Designing a minibinder against a NifU N-terminal domain protein

Target sequence: MTHLDLYKEHILDLYKHPHNFGEIENATHKAEAYNSLCGDQIEVSIINEDDKIKDIKFQGYGCAISIAAASMLTDKIKDMPIEKVKRLAKDDVIKMLNIPISPPRLKCALHSLDAIKKALDK

Starting binder, 78 residues: SAKEEFIKILDESGLSEEEKRIFLTNFEVALERGVFPFRGKKIKYNRIKDLAELFGVELSSEEFEKVFIKMMKILLRQ

This is the structural model for those sequences.
């Protein structure tokens, strides 16, 4: 019953019950990020309204860290100004997980951020 | 159901309770969200090892392989 154990259980819960999972049919921005090494793929759909993230969903395949990070990040950026989302640091996203992330898992943790920034560059 | 079949396999296995939890979690996610990418040469199913790393769970090498094969047989029938 450590704080680390609670953070790991939260990640497991988000893996099992992801937030904002799905697709937005009439999204204003869409992109996917693909990990060719393992075949993992994440797609994001965004509604930009009044220069803010009005709605966002993601779907695809990923490890528990990538799905949990996507859930937390999509919750975090709802209603956020687009320009602020574009300036999010990689470290800000990794810190949301509240566990140590090994170097091989950094790509998992940042997968959704990459897809979101890619979608907003269009 | 496929979940009941797999739970019975886990109950009959020599896996630890922590290992059983990891297997069941990945089974349920795979059942709900569909198939893994399996085009190309090999299907790599490393989600179990990812969760084991996250929770610091040591995986039995022999029992892991037996249960993994049975899990994949069930998932591929879906």
């Amino acid at each position: 019953m450590t704080h680390l154990d609670l953070y790991k259980e939260h990640i497991l819960d988000l893996y099992k019950h992801p937030h904002n999972f799905g697709e937005i049919e009439n999204a204003t921005h869409k992109a996917e990020a693909y990990n060719s090494l393992c075949g993992d793929q994440i797609e994001v759909s965004i509604i930009n309204e009044d220069d803010k993230i009005k709605d966002i969903k993601f779907q695809g395949y990923g490890c528990a860290i990538s799905i949990a990070a996507a859930s937390m990040l999509t919750d975090k950026i709802k209603d956020m100004p687009i320009e602020k989302v574009k300036r999010l640091a990689k470290d800000d996203v990794i810190k949301m997980l509240n566990i140590p992330i090994s170097p091989p898992r950094l790509k998992c943790a940042l997968h959704s951020l990459d897809a979101i920034k890619k979608a907003l560059d269009k | 159901s496929a979940k009941e079949e797999f739970i019975k396999i886990l109950d009959e296995s020599g896996l630890s309770e922590e290992e059983k939890r990891i297997f069941l979690t990945n089974f349920e996610v795979a059942l709900e969200r569909g198939v893994f990418p399996f085009r190309g040469k090999k299907i790599k199913y490393n989600r179990i090892k990812d969760l084991a790393e996250l929770f610091g769970v040591e995986l039995s090498s022999e029992e892991f392989e037996k249960v993994f094969i049975k899990m994949m047989k069930i998932l591929l029938r879906q």

The target was the NIF system FeS cluster assembly NifU N-terminal domain-containing protein from Candidatus Pacearchaeota, possibly just one domain of it. Binder helix 2 lay along the target stretch from Glu9 to Phe21, around Tyr15. Binder helix 3 reached from the target's Asp40, Gly62 and Cys63 to its Arg105, Lys8 and Leu12. All structures and effects here were computed, and none was measured in a lab. Each mutant was made from and compared with the baseline, the best design up to that point.

V35R replaced a binder loop valine that only grazed target Tyr61. The predicted effect was positive, and the mutant became the baseline. Arg35 hydrogen-bonded to target Gln59, and binder Phe36 settled against target Gln59 and Gly60, although binder Arg47 lost its hydrogen bond to the target's Gly62 backbone. The long polar side chain probably helped draw the loop onto this strand.

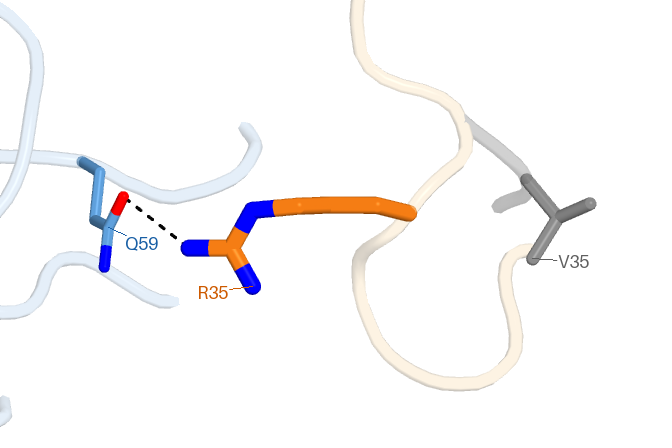
V35R near target Gln59, with the old binder laid onto the new pose, the old side chain gray, the new one orange and target residues blue. Only one of the repeated predictions is pictured each time, with dashes for its possible hydrogen bonds; only those that persist from model to model count as bonds in the text.

L54P changed a leucine in binder helix 3 whose backbone hydrogen-bonded to target Lys8. Computed binding fell sharply. The mutant could not be placed reliably on the target. Proline lacks an amide hydrogen and constrains the backbone, so it likely distorted the helix.

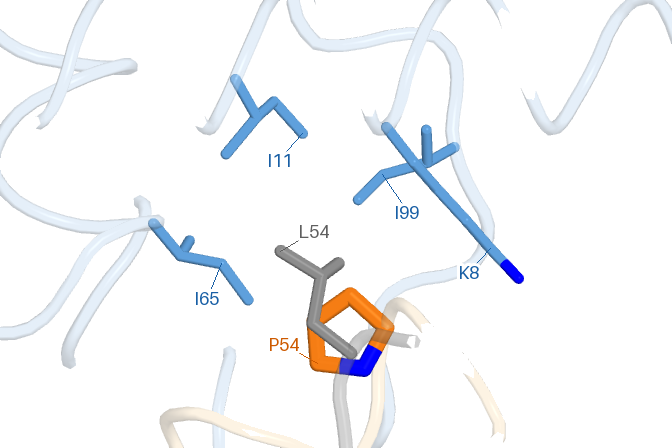
L54P with target Lys8, Ile11, Ile65 and Ile99.

In binder helix 2, R33F replaced an arginine that hydrogen-bonded to the backbone of target Tyr15 and Lys16 and rested against Pro18 and Phe21. The predicted effect was strongly negative. Phe33 found target Phe21, Gly60 and Tyr61, but the backbone bonds disappeared, as did the strand contacts of binder Arg35 and Phe36. Aromatic packing apparently could not replace arginine's hydrogen-bond donors.

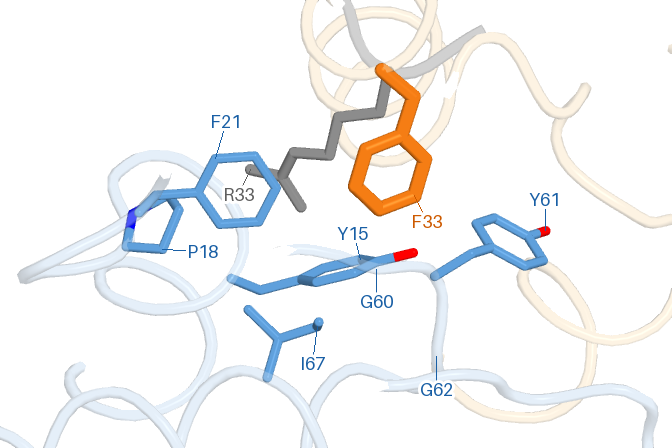
R33F with target Tyr15, Pro18, Phe21, Gly60 and Tyr61.

D50W swapped an aspartate in binder helix 3 that touched target Cys63 and formed a salt bridge with Arg105. Computed binding stayed about level, and the swap was not kept. Trp50 covered target Cys38, Cys63 and Arg105, and binder Val29, Pro37 and Phe38 gained contacts. However, both binder salt bridges to target Arg105, from positions 50 and 53, were gone, so added packing may have just offset lost charge pairing.

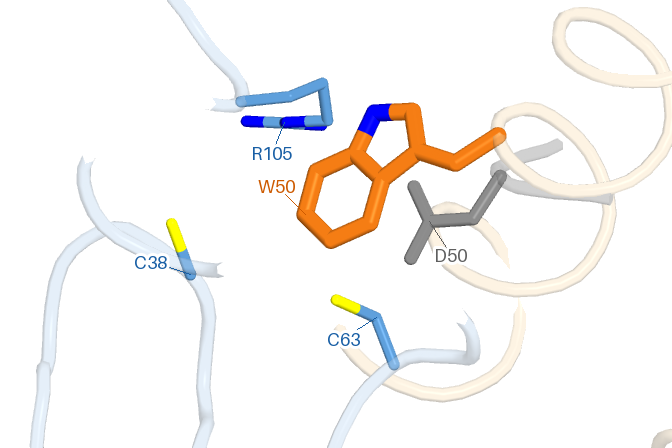
D50W with target Cys38, Cys63 and Arg105.

R35M removed the binder loop arginine that hydrogen-bonded to target Gln59. Computed binding went down. Like the original valine, Met35 merely brushed target Tyr61, and binder Phe36 left target Gln59. This suggested that length alone was insufficient and that arginine's charged, polar tip mattered.

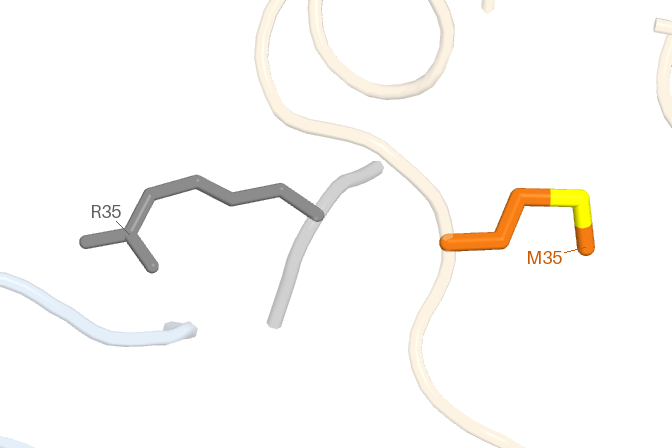
R35M, with the old binder laid onto the new pose and no target residue close enough to draw.

R33Y put tyrosine in place of the binder arginine that held the backbone of target Tyr15 and Lys16. The result was a large drop in computed binding. Tyr33 touched only target Phe21. Binder Phe36 and Phe38 found new contacts, but Arg35 lost its bond to target Gln59. A hydroxyl on a rigid ring seemingly could not serve the backbone carbonyls as arginine had.

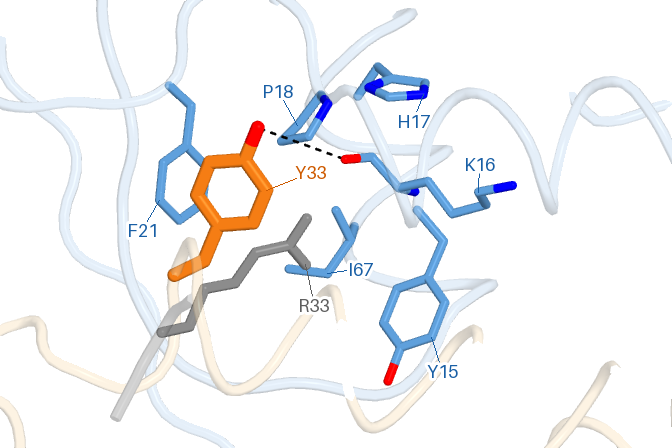
R33Y with target Tyr15, Lys16, Pro18 and Phe21.

I43V trimmed one carbon from a residue in binder helix 3 that leaned on target Tyr61. Computed binding went up, and this mutant, which also carried V35R, became the baseline. Val43 still touched target Tyr61, now joined by binder Val29 and Lys44, while Arg35 lost its hydrogen bond to target Gln59. The smaller side chain may have let both helices close around the tyrosine ring.

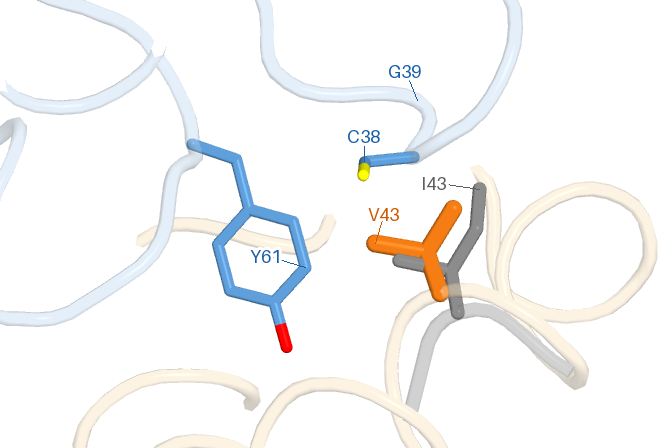
I43V with target Cys38, Gly39 and Tyr61.

L51N exchanged a leucine in binder helix 3 that sat against target Leu12. Its predicted effect was negative and large. Asn51 made only glancing contact with target Tyr15 and Ala64, and binder Asp50 came away from target Cys63. A short polar amide was probably a poor match for this hydrophobic patch.

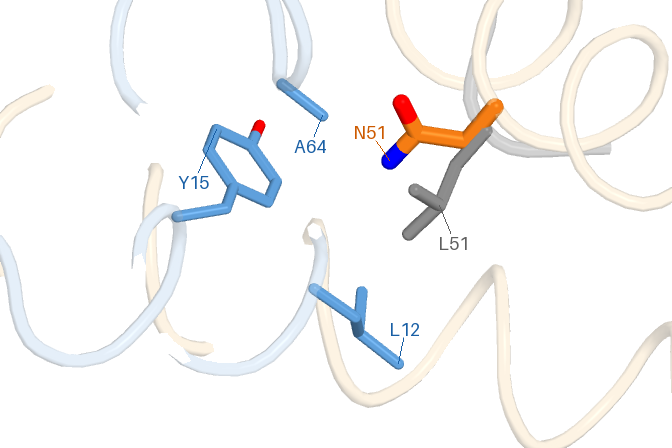
L51N with target Leu12, Tyr15 and Ala64.

K44M altered the lysine in binder helix 3 that lay against target Tyr61. The predicted effect was roughly neutral, so the baseline stood. Met44 had no lasting target contact, and binder Val29 also left target Tyr61, which implied that neither contact was essential.

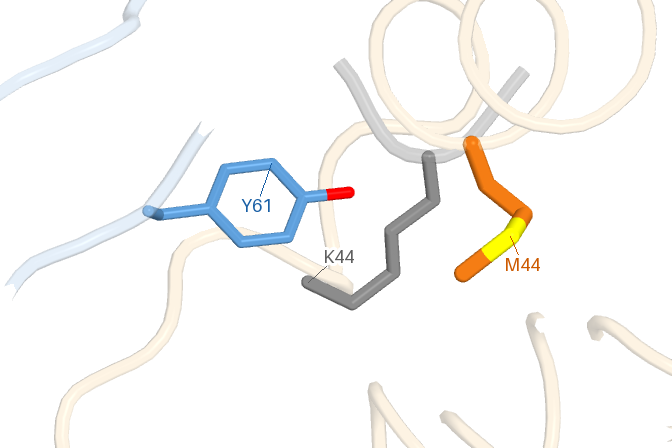
K44M with target Tyr61.

D50W was then tried on the baseline containing Val43, where binder Asp50 still touched target Cys63 and paired with Arg105. Here the predicted effect was negative. Trp50 again traded the salt bridge for packing against target Cys38, Cys63 and Arg105. Binder Val43 and Lys44 lost target Tyr61, which met binder Arg33 and Phe36 instead. The bulky ring may have disturbed the fit gained with Val43, which would explain why the same swap had been neutral earlier.

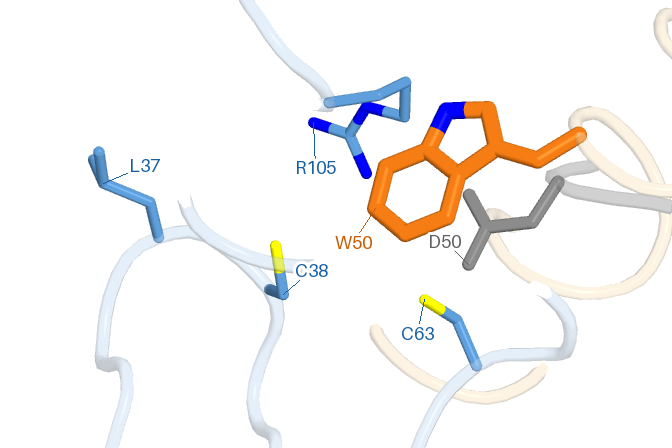
D50W with target Leu37, Cys38, Cys63 and Arg105.

F64I changed a residue in binder helix 4 that made no consistent contact with the target. Computed binding was essentially unchanged, and the swap was dropped. Ile64 also stayed off the interface, and the fold presumably tolerated either hydrophobic residue.

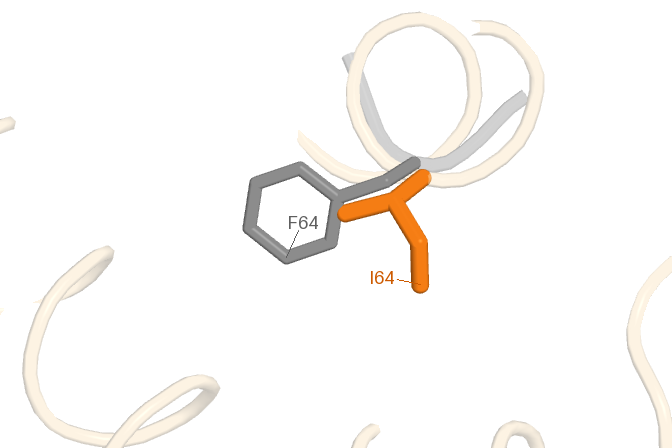
F64I, with no target residue close enough to draw.

R47A cut back an arginine in binder helix 3 that formed a salt bridge with target Asp40 and lay across Tyr61, Gly62 and Cys63. This lowered computed binding. Ala47 scarcely reached the target, and binder Arg33 lost its bond to target Lys16. New hydrogen bonds from binder Lys42 and Asn46 to the backbone of target Ser36 and Cys38 apparently did not repay the lost charge pair and packing.

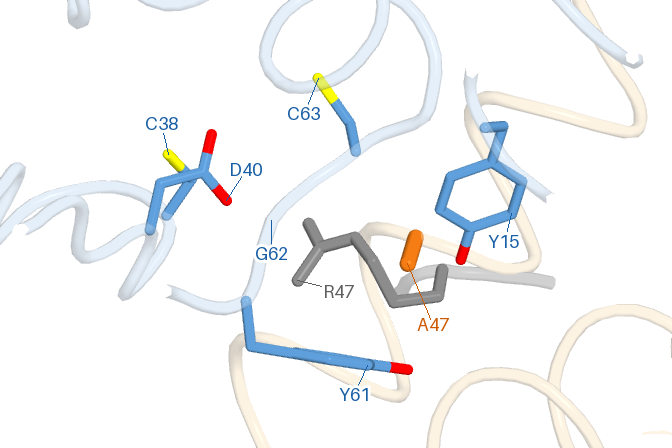
R47A with target Asp40, Tyr61, Gly62 and Cys63.

R33N placed a short amide where the binder arginine spanned the target's Tyr15 and Lys16 backbone, Pro18 and Phe21. Computed binding went down steeply. Asn33 held no stable target contact, and binder Val29, Lys44 and Asp50 each lost packing. Taken with the aromatic swaps, this suggested that the position needed both reach and hydrogen-bond donors.

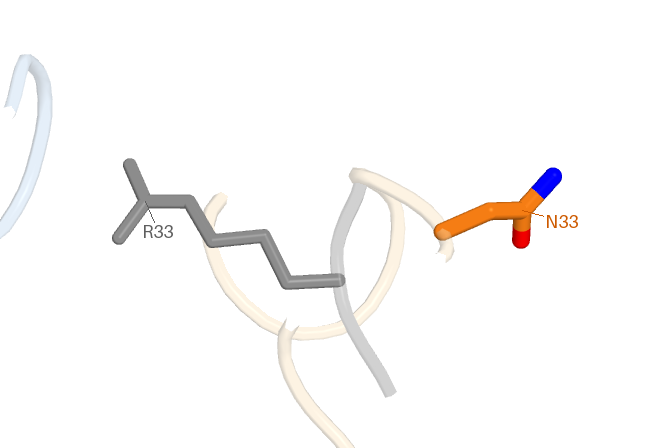
R33N, with the old binder laid onto the new pose and no target residue near enough to show.

N26M replaced an asparagine in binder helix 2 that hydrogen-bonded to target Tyr15. A strongly negative predicted effect followed. Met26 only skimmed that tyrosine, and nearby packing shifted, with binder Leu51 leaving target Leu12 and binder Val29 and Lys44 leaving target Tyr61. The hydrogen bond had probably helped hold the helices in position.

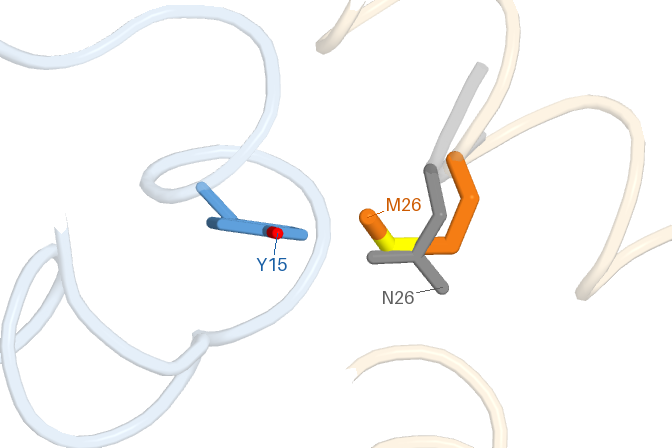
N26M with target Tyr15.

N46W enlarged a residue in binder helix 3 that had no regular partner on the target. Computed binding dropped far below the baseline. Trp46 reached target Cys38, while binder Lys44 lost target Tyr61. These small contact changes did not explain so large a fall.

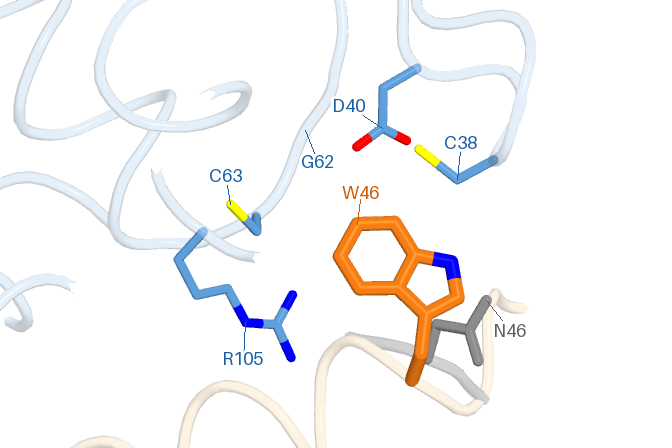
N46W with target Cys38, Asp40, Gly62, Cys63 and Arg105.

F55W widened the ring in binder helix 3 that nestled among target Lys8, Glu9 and Leu12. The predicted effect was heavily negative. Trp55 touched the same residues, and binder Arg33 lost its backbone bond to target Lys16. The larger ring may have nudged the binder out of position, though the contacts offered only a partial explanation.

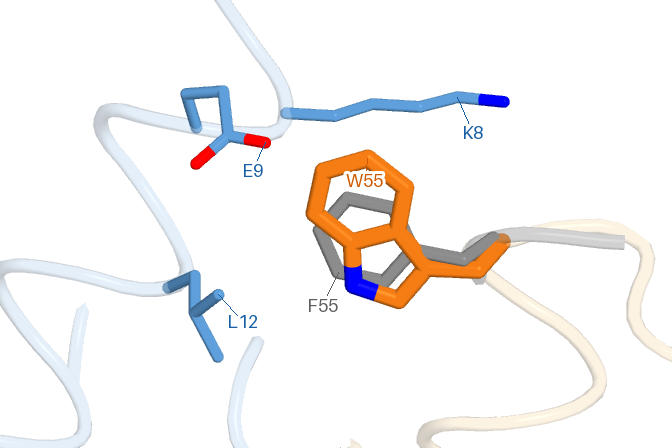
F55W with target Lys8, Glu9 and Leu12.

The best design carried V35R and I43V. Its computed binding was far above that of the starting binder, and its interface was predicted with confidence.

Final sequence: SAKEEFIKILDESGLSEEEKRIFLTNFEVALERGRFPFRGKKVKYNRIKDLAELFGVELSSEEFEKVFIKMMKILLRQ

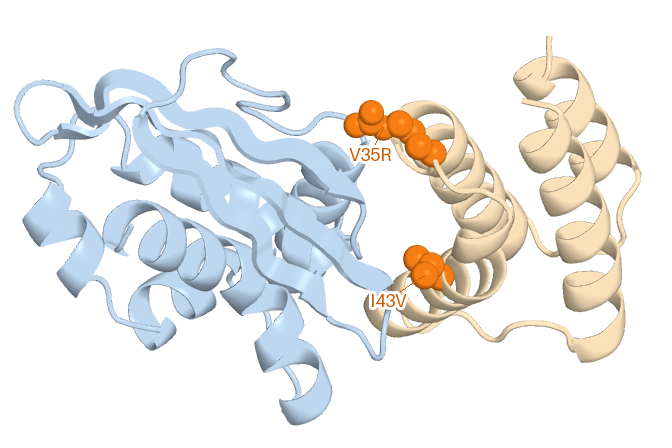
The final complex, with the target pale blue, the binder pale orange and the V35R and I43V side chains as orange spheres.

Overall, the predictions favored polar anchors around a closely fitted hydrophobic patch. On binder helix 2, they called for Arg33 to reach the backbone of target Tyr15 and Lys16, and for binder Asn26 to hydrogen-bond to that tyrosine. On helix 3, they favored Arg47 opposite target Asp40, and hydrophobic binder Leu51 and Phe55 against target Leu12. The best design also kept salt bridges from binder Asp50 and Glu53 to target Arg105, and from binder Arg21 to target Glu9, although Glu53 and Arg21 were never swapped.

The predicted gains came from arginine at binder position 35, whose bond to target Gln59 did not persist, and from the smaller valine at binder position 43 beside target Tyr61. Binder positions 44 and 64 each tolerated the one swap tried. The predictions argued against replacing the polar anchors, putting asparagine at 51 or proline at 54, and adding tryptophan at 46, 55 or, once Val43 was present, 50.